The target is a heavy metal transporter from Pseudomonadota, possibly a single domain of it.

Target sequence: MTTFNVNDMTCGHCQKVISQAFATQLPQAVVTIDLAKHQVTVEGVTAEQAQEVIKEEGYTPELAV

Starting nanobody, numbered sequentially along the chain: QVQLQESGGGLVQAGGSLRLSCAASGSISSRKSAGWYRQAPGKQRELVAAIFSSGRIIYANSVKGRFTISRDNAANTVYLQMNSLKPEDTAVYYCNVRERLSAGIAYDYWGQGTQVTVSS

The predicted pose of the binder on its target:
């Protein structure tokens, strides 16, 4: 389970696009998005794979501990 | 408005190789991501390999070292070289192109799929 801080994810549409990106590009991933905290939590894939999906959508993920 | 057509699938014996091609009817630029996905009957579609707009490449752990994704933007084509094929690689292989137009807006384009069957 990996959590990213995505501070530039600020709207509901952004959340929907990130969710759709994972559904397309990493369909085995279990994704939880907390828009209020600007966090994306991902299970079932590597941190590298998840990070690249978020970056591709134009967002800036930073690994949270 | 991109239409994708996969080719190169077929029947091959274990240990063999195939090269899949995904031809696009529209421009595939380096600003789009492209990928290969596969789905066996009764299973969820899974990632095989993807090239992101940054140029970074990811592979499913099960295919690392055996499969290579590449892209020829001049030919509007994405390739998947599959070596050392195993029966568990048997699936329908789909090409995907994902175009991000702006933050929060992206489109996915899919091909119809090409069957790969690996016999033991």
């Amino acid at each position: 389970m990996t959590t990213f801080n995505v501070n530039d994810m600020t709207c509901g549409h952004c959340q929907k696009v990130i969710s759709q990106a994972f559904a397309t590009q990493l369909p085995q991933a279990v994704v939880t998005i907390d828009l209020a905290k600007h966090q994306v939590t991902v299970e079932g894939v590597t941190a590298e794979q998840a990070q690249e999906v978020i970056k591709e959508e134009g967002y800036t993920p930073e690994l949270a501990v | 408005q991109v239409q994708l057509q996969e080719s190169g699938g077929g029947l091959v014996q274990a240990g063999g190789s195939l090269r899949l091609s995904c031809a696009a009817s529209g421009s595939i630029s380096s600003r789009k991501s492209a990928g290969w996905y596969r789905q066996a009957p009764g299973k969820q579609r899974e990632l095989v390999a993807a090239i992101f707009s940054s140029g970074r490449i990811i592979y499913a752990n099960s295919v690392k070292g055996r499969f290579t994704i590449s892209r020829d933007n001049a030919a509007n084509t994405v390739y998947l070289q599959m070596n050392s094929l195993k029966p568990e690689d048997t699936a329908v292989y789909y090409c995907n192109v994902r175009e991000r137009l702006s933050a929060g807006i992206a489109y996915d384009y899919w091909g119809q799929g090409t069957q790969v069957t690996v016999s033991s």

All structures here are computed, and every statement about binding rests on those predictions rather than on measurement.

## Variant 1: positions 58 and 100

The binder takes threonine in place of Ile58 and serine in place of Arg100. Ile58, in CDR2, rests against target Gln49 and Glu52. Arg100, in CDR3, lies along target Glu57 and Gly58 and hydrogen-bonds to the backbone of Glu56.

Predicted affinity is severely compromised, and no reliable complex emerges. Both replacements are smaller and probably cannot span the same gaps.

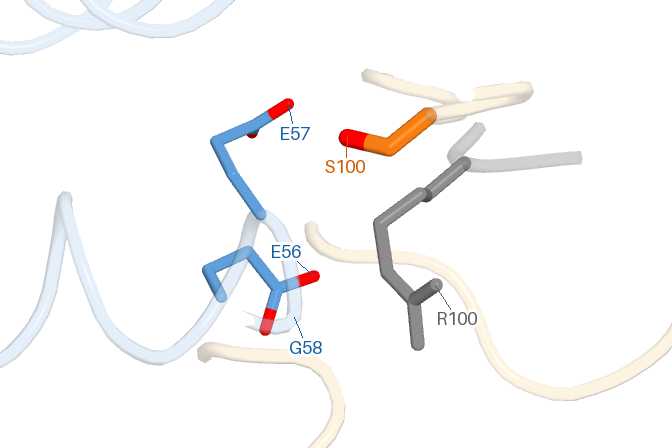
Serine in place of Arg100, overlaid on the parent's pose near target Glu56, Glu57 and Gly58, with the old side chain gray, the new one orange and target residues blue. The close-ups each come from a single predicted structure, whose polar contacts are dashed; the text goes by what most predictions agree on, which may be fewer bonds.

## Variant 2: positions 98 and 100

Glutamine goes in place of Arg98 and threonine in place of Arg100. Arg98, also in CDR3, touches target Ala21 and Gln25 and forms a salt bridge with Glu57, the residue that Arg100 lies against.

These changes are expected to lower affinity sharply. The binder finds no dependable placement, plausibly because two positive charges have vanished from beside an acidic patch.

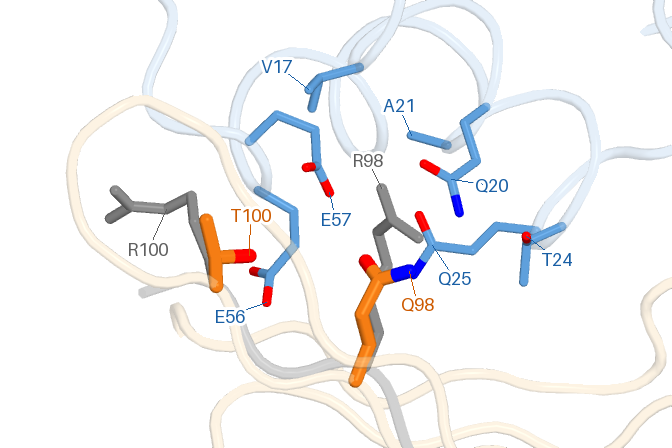
Glutamine at 98 and threonine at 100, overlaid on the parent's pose near target Gln25, Glu56 and Glu57.

## Variant 3: positions 98 and 100

This variant has phenylalanine in place of Arg98 and glycine in place of Arg100, the two arginines that meet target Glu57.

In the modelled complex it binds far less favorably than the parent, and its position is uncertain. A phenyl ring supplies bulk but cannot form a salt bridge, while glycine offers no side chain at all.

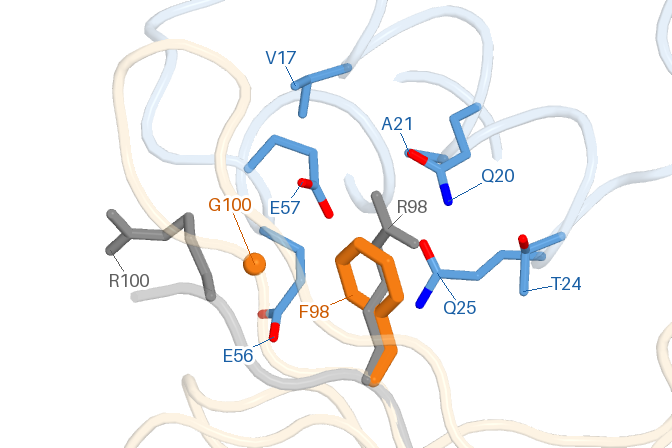
Phenylalanine at 98 and glycine at 100, overlaid on the parent's pose near target Ala21, Gln25 and Glu57.

## Variant 4: positions 52 and 98

Tyrosine stands in place of Phe52 and glutamate in place of Arg98. The CDR2 ring of Phe52 sits on a target helix at Glu52, Val53 and Glu56; Arg98 pairs with target Glu57.

The computed verdict is greatly reduced binding, with no trustworthy pose. Repulsion between the new glutamate and target Glu57 is a likely cause, though the added hydroxyl may contribute.

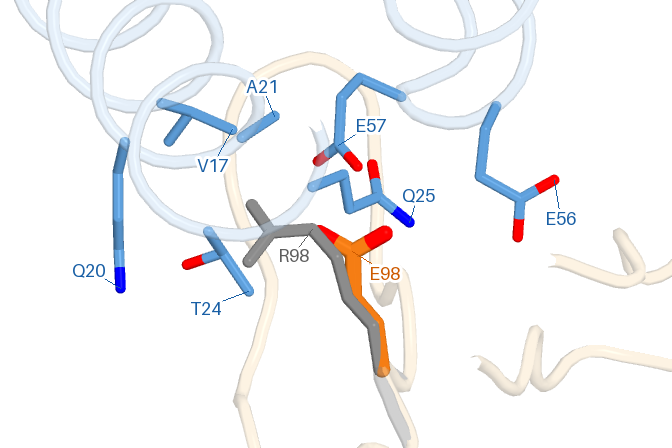
Glutamate in place of Arg98, overlaid on the parent's pose near target Gln25, Glu56 and Glu57.

## Variant 5: positions 52 and 100

The changes are methionine in place of Phe52, which covers target Val53 and nearby glutamates, and tyrosine in place of Arg100, which reaches the backbone of target Glu56.

Were the binder to adopt both, the predicted result would be a large loss of binding. The model cannot place it reliably. Giving up a rigid ring and a positive charge could each be costly.

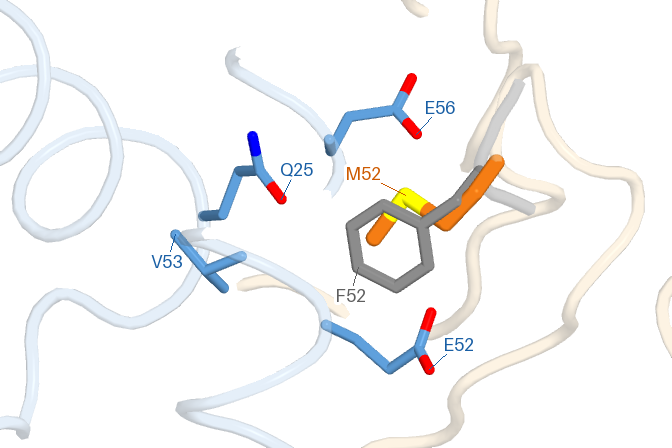
Methionine in place of Phe52, with target Gln25, Glu52, Val53 and Glu56.

## Variant 6: positions 100 and 104

Glutamate goes in place of Arg100, beside target Glu57, and threonine in place of Gly104, whose CDR3 backbone hydrogen-bonds to target His13 and Tyr59.

The predicted call is much worse, and no convincing complex forms. Glutamate brings like charges together, and a branched side chain may hinder the close approach that glycine allows.

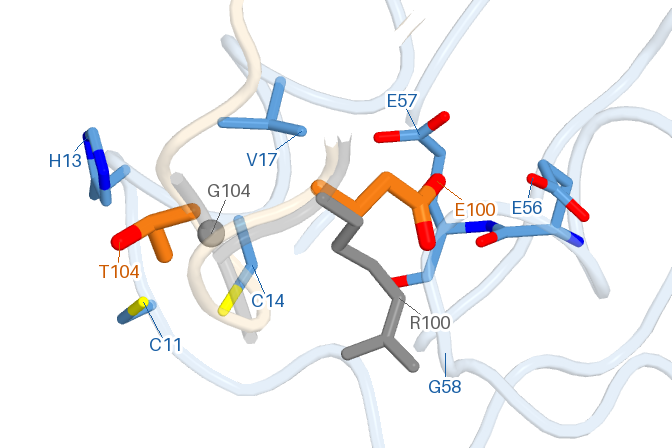
Glutamate at 100 and threonine at 104, overlaid on the parent's pose near target His13, Glu56 and Glu57.

## Variant 7: positions 56 and 108

The binder takes tyrosine in place of Arg56 and threonine in place of Asp108. Arg56, in CDR2, forms salt bridges with target Glu48 and Glu52. Asp108, in CDR3, touches and hydrogen-bonds to target Thr24.

Predicted affinity is improved, and this variant becomes the parent. Tyr56 lies against both glutamates, while Thr108 only grazes target Thr24. Elsewhere, binder Tyr37 gains a hydrogen bond to the backbone of target Thr24 and contact with Pro27, and binder Ser54 bonds to target Glu52. Binder Tyr59 loses its backbone bond to target Gln49.

Glutamate has a nonpolar stem, and a ring lying across two such stems may be worth more than exposed salt bridges. Neither change is tested alone, however.

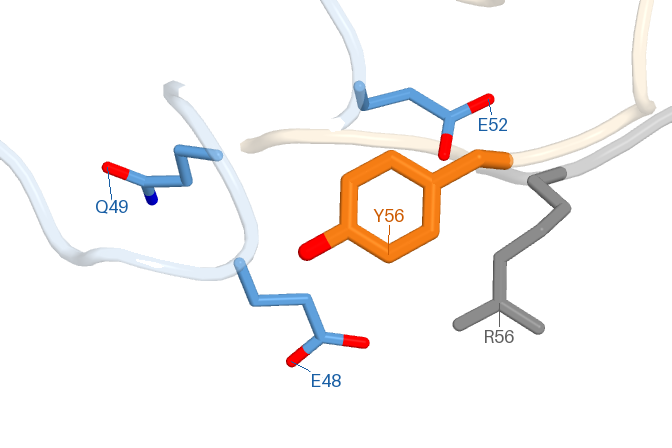
Tyrosine in place of Arg56, with target Glu48, Gln49 and Glu52.

## Variant 8: positions 98 and 100

Methionine goes in place of Arg98 and histidine in place of Arg100. In this parent, Arg98 pairs with target Glu57, touches Gln20 and Ala21, and bonds to the backbone of Val17. Arg100 rests on target Glu57 and Gly58, bonding to the Glu57 backbone.

The changes are expected to lower affinity greatly. The binder shifts, and Met98 makes no lasting contact. His100 touches and hydrogen-bonds to target Glu56 and Glu57, but these bonds apparently cannot make up for the lost charges.

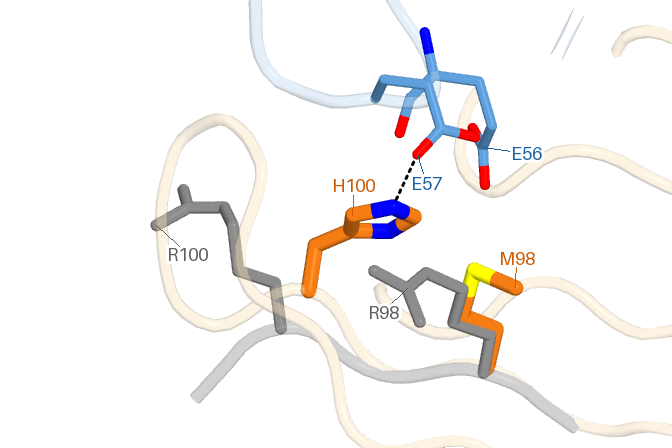
Histidine at 100 and methionine at 98 near target Glu56 and Glu57, with the parent overlaid on the variant's pose.

## Variant 9: positions 98 and 100

Here threonine stands in place of Arg98 and leucine in place of Arg100, both of which engage target Glu57.

Modelled with the target, the variant binds far less favorably than the parent and has no well-defined orientation. Neither side chain offers arginine's reach or charge, which this site seems to reward.

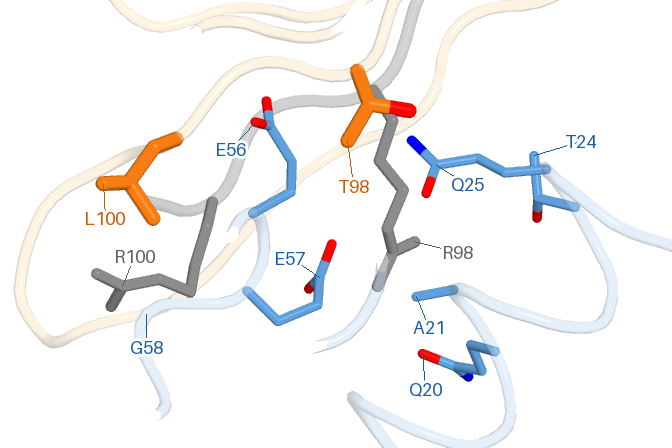
Threonine at 98 and leucine at 100, overlaid on the parent's pose near target Ala21, Glu57 and Gly58.

## Variant 10: positions 52 and 56

The changes are histidine in place of Phe52 and serine in place of Tyr56. Phe52 now contacts target Gln25 as well as Glu52, Val53 and Glu56; Tyr56 covers target Glu48 and Glu52.

The predicted verdict is much reduced binding, without a credible pose. Smaller, more polar residues probably leave the helix poorly covered.

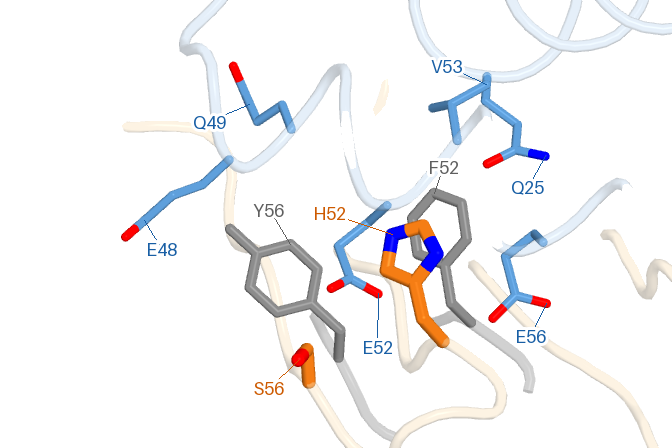
Histidine at 52 and serine at 56, with target Glu48, Glu52, Val53 and Glu56.

## Variant 11: positions 56 and 96

Phenylalanine goes in place of Tyr56, which lies on target Glu48 and Glu52, and glutamate in place of Asn96, a CDR3 residue that just brushes target Thr24.

With these changes, the computed result is an improvement in binding, and the variant becomes the parent. Phe56 adds target Gln49 to its contacts, whereas Glu96 has no persistent partner. The pose shifts, bringing binder Leu47 and Ile58 against target Gln25. Binder Ser33 trades its hydrogen bond to target Gln25 for one to Glu56, against which it no longer packs, and binder Tyr37 loses its bond to target Thr24.

The ring may sit better without its hydroxyl, but an indirect effect of Glu96 cannot be excluded.

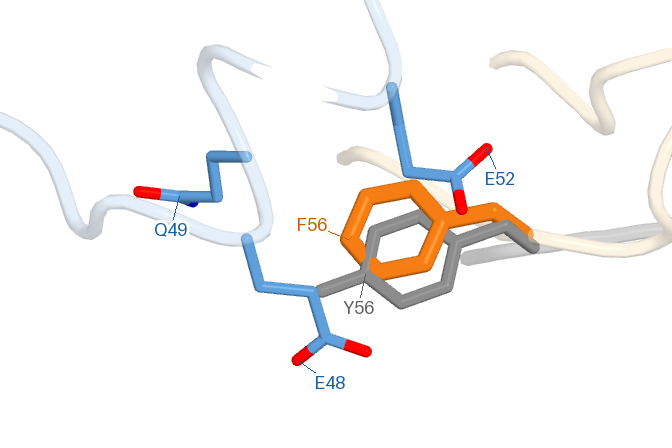
Phenylalanine in place of Tyr56, with target Glu48, Gln49 and Glu52.

## Variant 12: positions 103 and 104

The binder takes valine in place of Ala103 and aspartate in place of Gly104. Ala103 touches target Gly58 and Tyr59, while the Gly104 backbone hydrogen-bonds to target His13 and the backbone of Glu57.

The computed call is worse. Val103 keeps the same neighbors, but Asp104 loses steady contact. This points to position 104, where a side chain may obstruct backbone pairing and an acid may also be repelled by target Glu57.

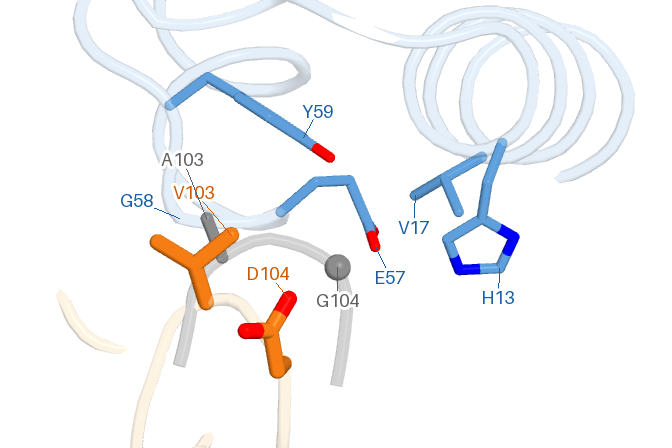
Valine at 103 and aspartate at 104, with target His13, Glu57, Gly58 and Tyr59.

## Variant 13: positions 52 and 56

Arginine goes in place of both Phe52 and Phe56. Together these rings cover the target helix from Glu48 to Glu56, with Phe52 also reaching target Gln25.

Predicted affinity is badly compromised, and no reliable pose remains. Although the helix is acidic, opposite charge alone does not appear to substitute for ring packing.

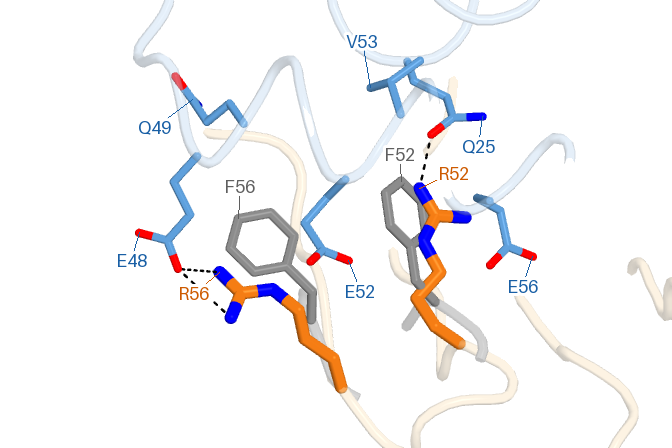
Arginines at 52 and 56, with target Glu48, Glu52, Val53 and Glu56.

## Variant 14: positions 52 and 56

This variant has leucine in place of Phe52, which touches target Gln25, Glu52, Val53 and Glu56, and tyrosine in place of Phe56, which touches target Glu48, Gln49 and Glu52.

The changes are expected to leave affinity about intact, and the parent is retained. Leu52 keeps only target Glu52 and Glu56, while Tyr56 keeps all three neighbors. A branched hydrophobic residue thus seems adequate at 52, and the hydroxyl at 56 may matter little.

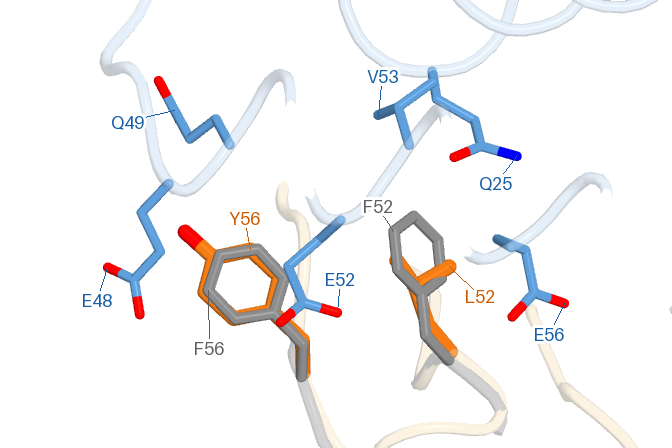
Leucine at 52 and tyrosine at 56, with target Glu48, Gln49, Glu52 and Glu56.

## Variant 15: positions 52 and 56

Serine stands in place of Phe52 and glutamate in place of Phe56, the two rings flanking target Glu52.

In the computed complex, the variant binds much less favorably than the parent and cannot be positioned with confidence. It probably suffers both from lost nonpolar surface and from an acid facing target Glu48 and Glu52.

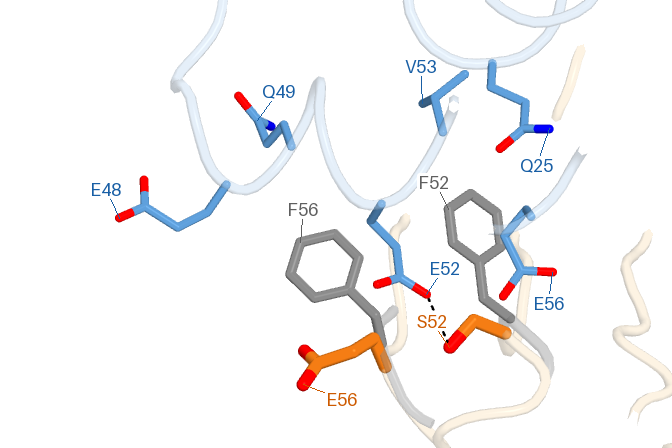
Serine at 52 and glutamate at 56, with target Glu48, Glu52, Val53 and Glu56.

## Variant 16: positions 54 and 58

The changes are glutamate in place of Ser54, which hydrogen-bonds to target Glu52, and leucine in place of Ile58, which rests on target Gln25.

The predicted verdict is essentially unchanged binding, so the parent stays. Glu54 loses the bond and only skims target Lys55 and Glu56, while Leu58 reaches target Gln25, Leu26 and Gln49. A loss and a gain may cancel, or both may be minor.

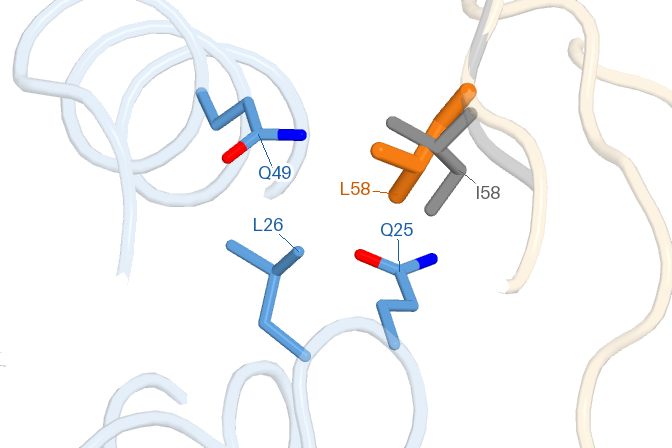
Leucine in place of Ile58, with target Gln25, Leu26 and Gln49.

## Variant 17: positions 33 and 56

Aspartate goes in place of Ser33, a CDR1 residue hydrogen-bonded to target Glu56, and leucine in place of Phe56, which spans target Glu48, Gln49 and Glu52.

Were the binder to take on these changes, the model predicts a steep loss of binding, with no settled pose. Aspartate would confront a carboxylate with another, and leucine may cover less helix than a ring.

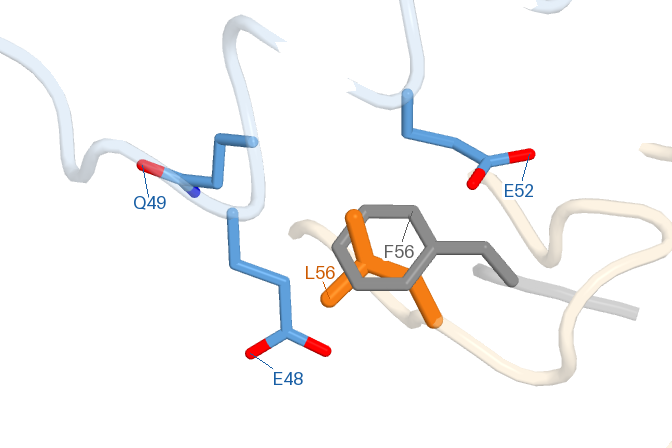
Leucine in place of Phe56, with target Glu48, Gln49 and Glu52.

## Variant 18: positions 52 and 98

The binder takes asparagine in place of Phe52, which lies over target Val53 and its neighbors, and alanine in place of Arg98, which pairs with target Glu57.

The predicted call is far worse, and the binder's placement is unresolved. Losing hydrophobic packing and a salt bridge together is the likely explanation.

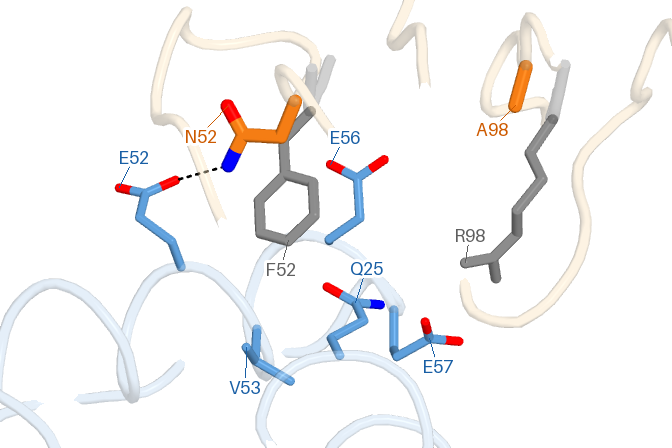
Asparagine at 52 and alanine at 98, with target Glu52, Val53, Glu56 and Glu57.

## Variant 19: positions 56 and 104

Glycine goes in place of Phe56, on target Glu48, Gln49 and Glu52, and serine in place of Gly104, whose backbone bonds to target His13 and Glu57.

Predicted affinity is heavily compromised, with no dependable complex. Removing the ring presumably bares the helix, and even a small side chain at 104 may crowd the loop.

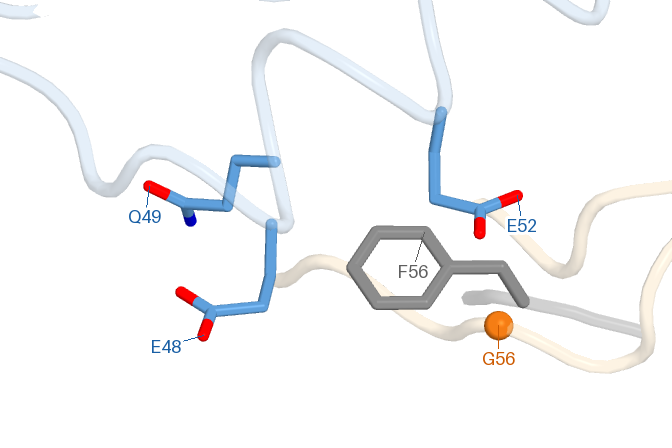
Glycine in place of Phe56, with target Glu48, Gln49 and Glu52.

## What the target favors

The best design is variant 11, which carries Phe56, Glu96 and Thr108. It is predicted to bind far better than the starting nanobody, although its modelled interface is only moderately certain.

Final sequence: QVQLQESGGGLVQAGGSLRLSCAASGSISSRKSAGWYRQAPGKQRELVAAIFSSGFIIYANSVKGRFTISRDNAANTVYLQMNSLKPEDTAVYYCEVRERLSAGIAYTYWGQGTQVTVSS

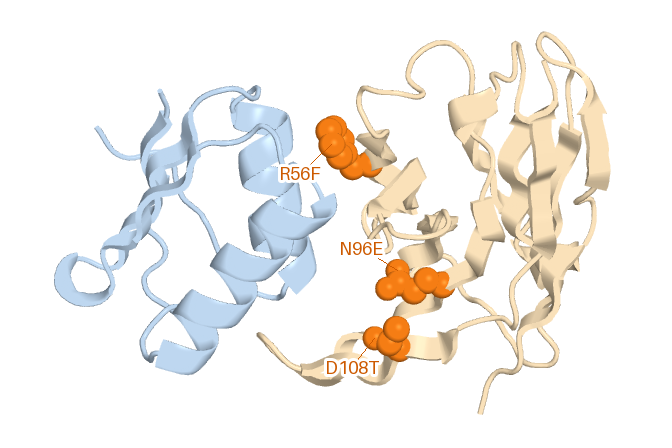
The final complex, with the target pale blue, the binder pale orange and side chains that differ from the start as orange spheres.

Because changes come in pairs, each position's preference is an inference. Along the target helix from Glu48 to Glu56, the predictions favor nonpolar cover: phenylalanine or tyrosine at binder position 56, and phenylalanine or leucine at 52. The binder's Ser33, Ser53 and Ser54 add hydrogen bonds to the helix's glutamates, while its Tyr37, Leu47 and Ile58 rest on target Thr24 and Gln25. Positions 54 and 58 allow some variation.

At target Glu57, the predictions favor positive charge. Binder Arg98 and Arg100 both form salt bridges there in the final model, and every variant lacking either fares far worse. Beside them, glycine at 104 appears to let the backbone bond to target His13 and Glu57.

The predictions argue against replacing either arginine, adding a side chain at 104, putting small or polar residues at 52, shrinking the ring at 56, and placing acids at 33, 56, 98 or 100, where they would face the target's glutamates.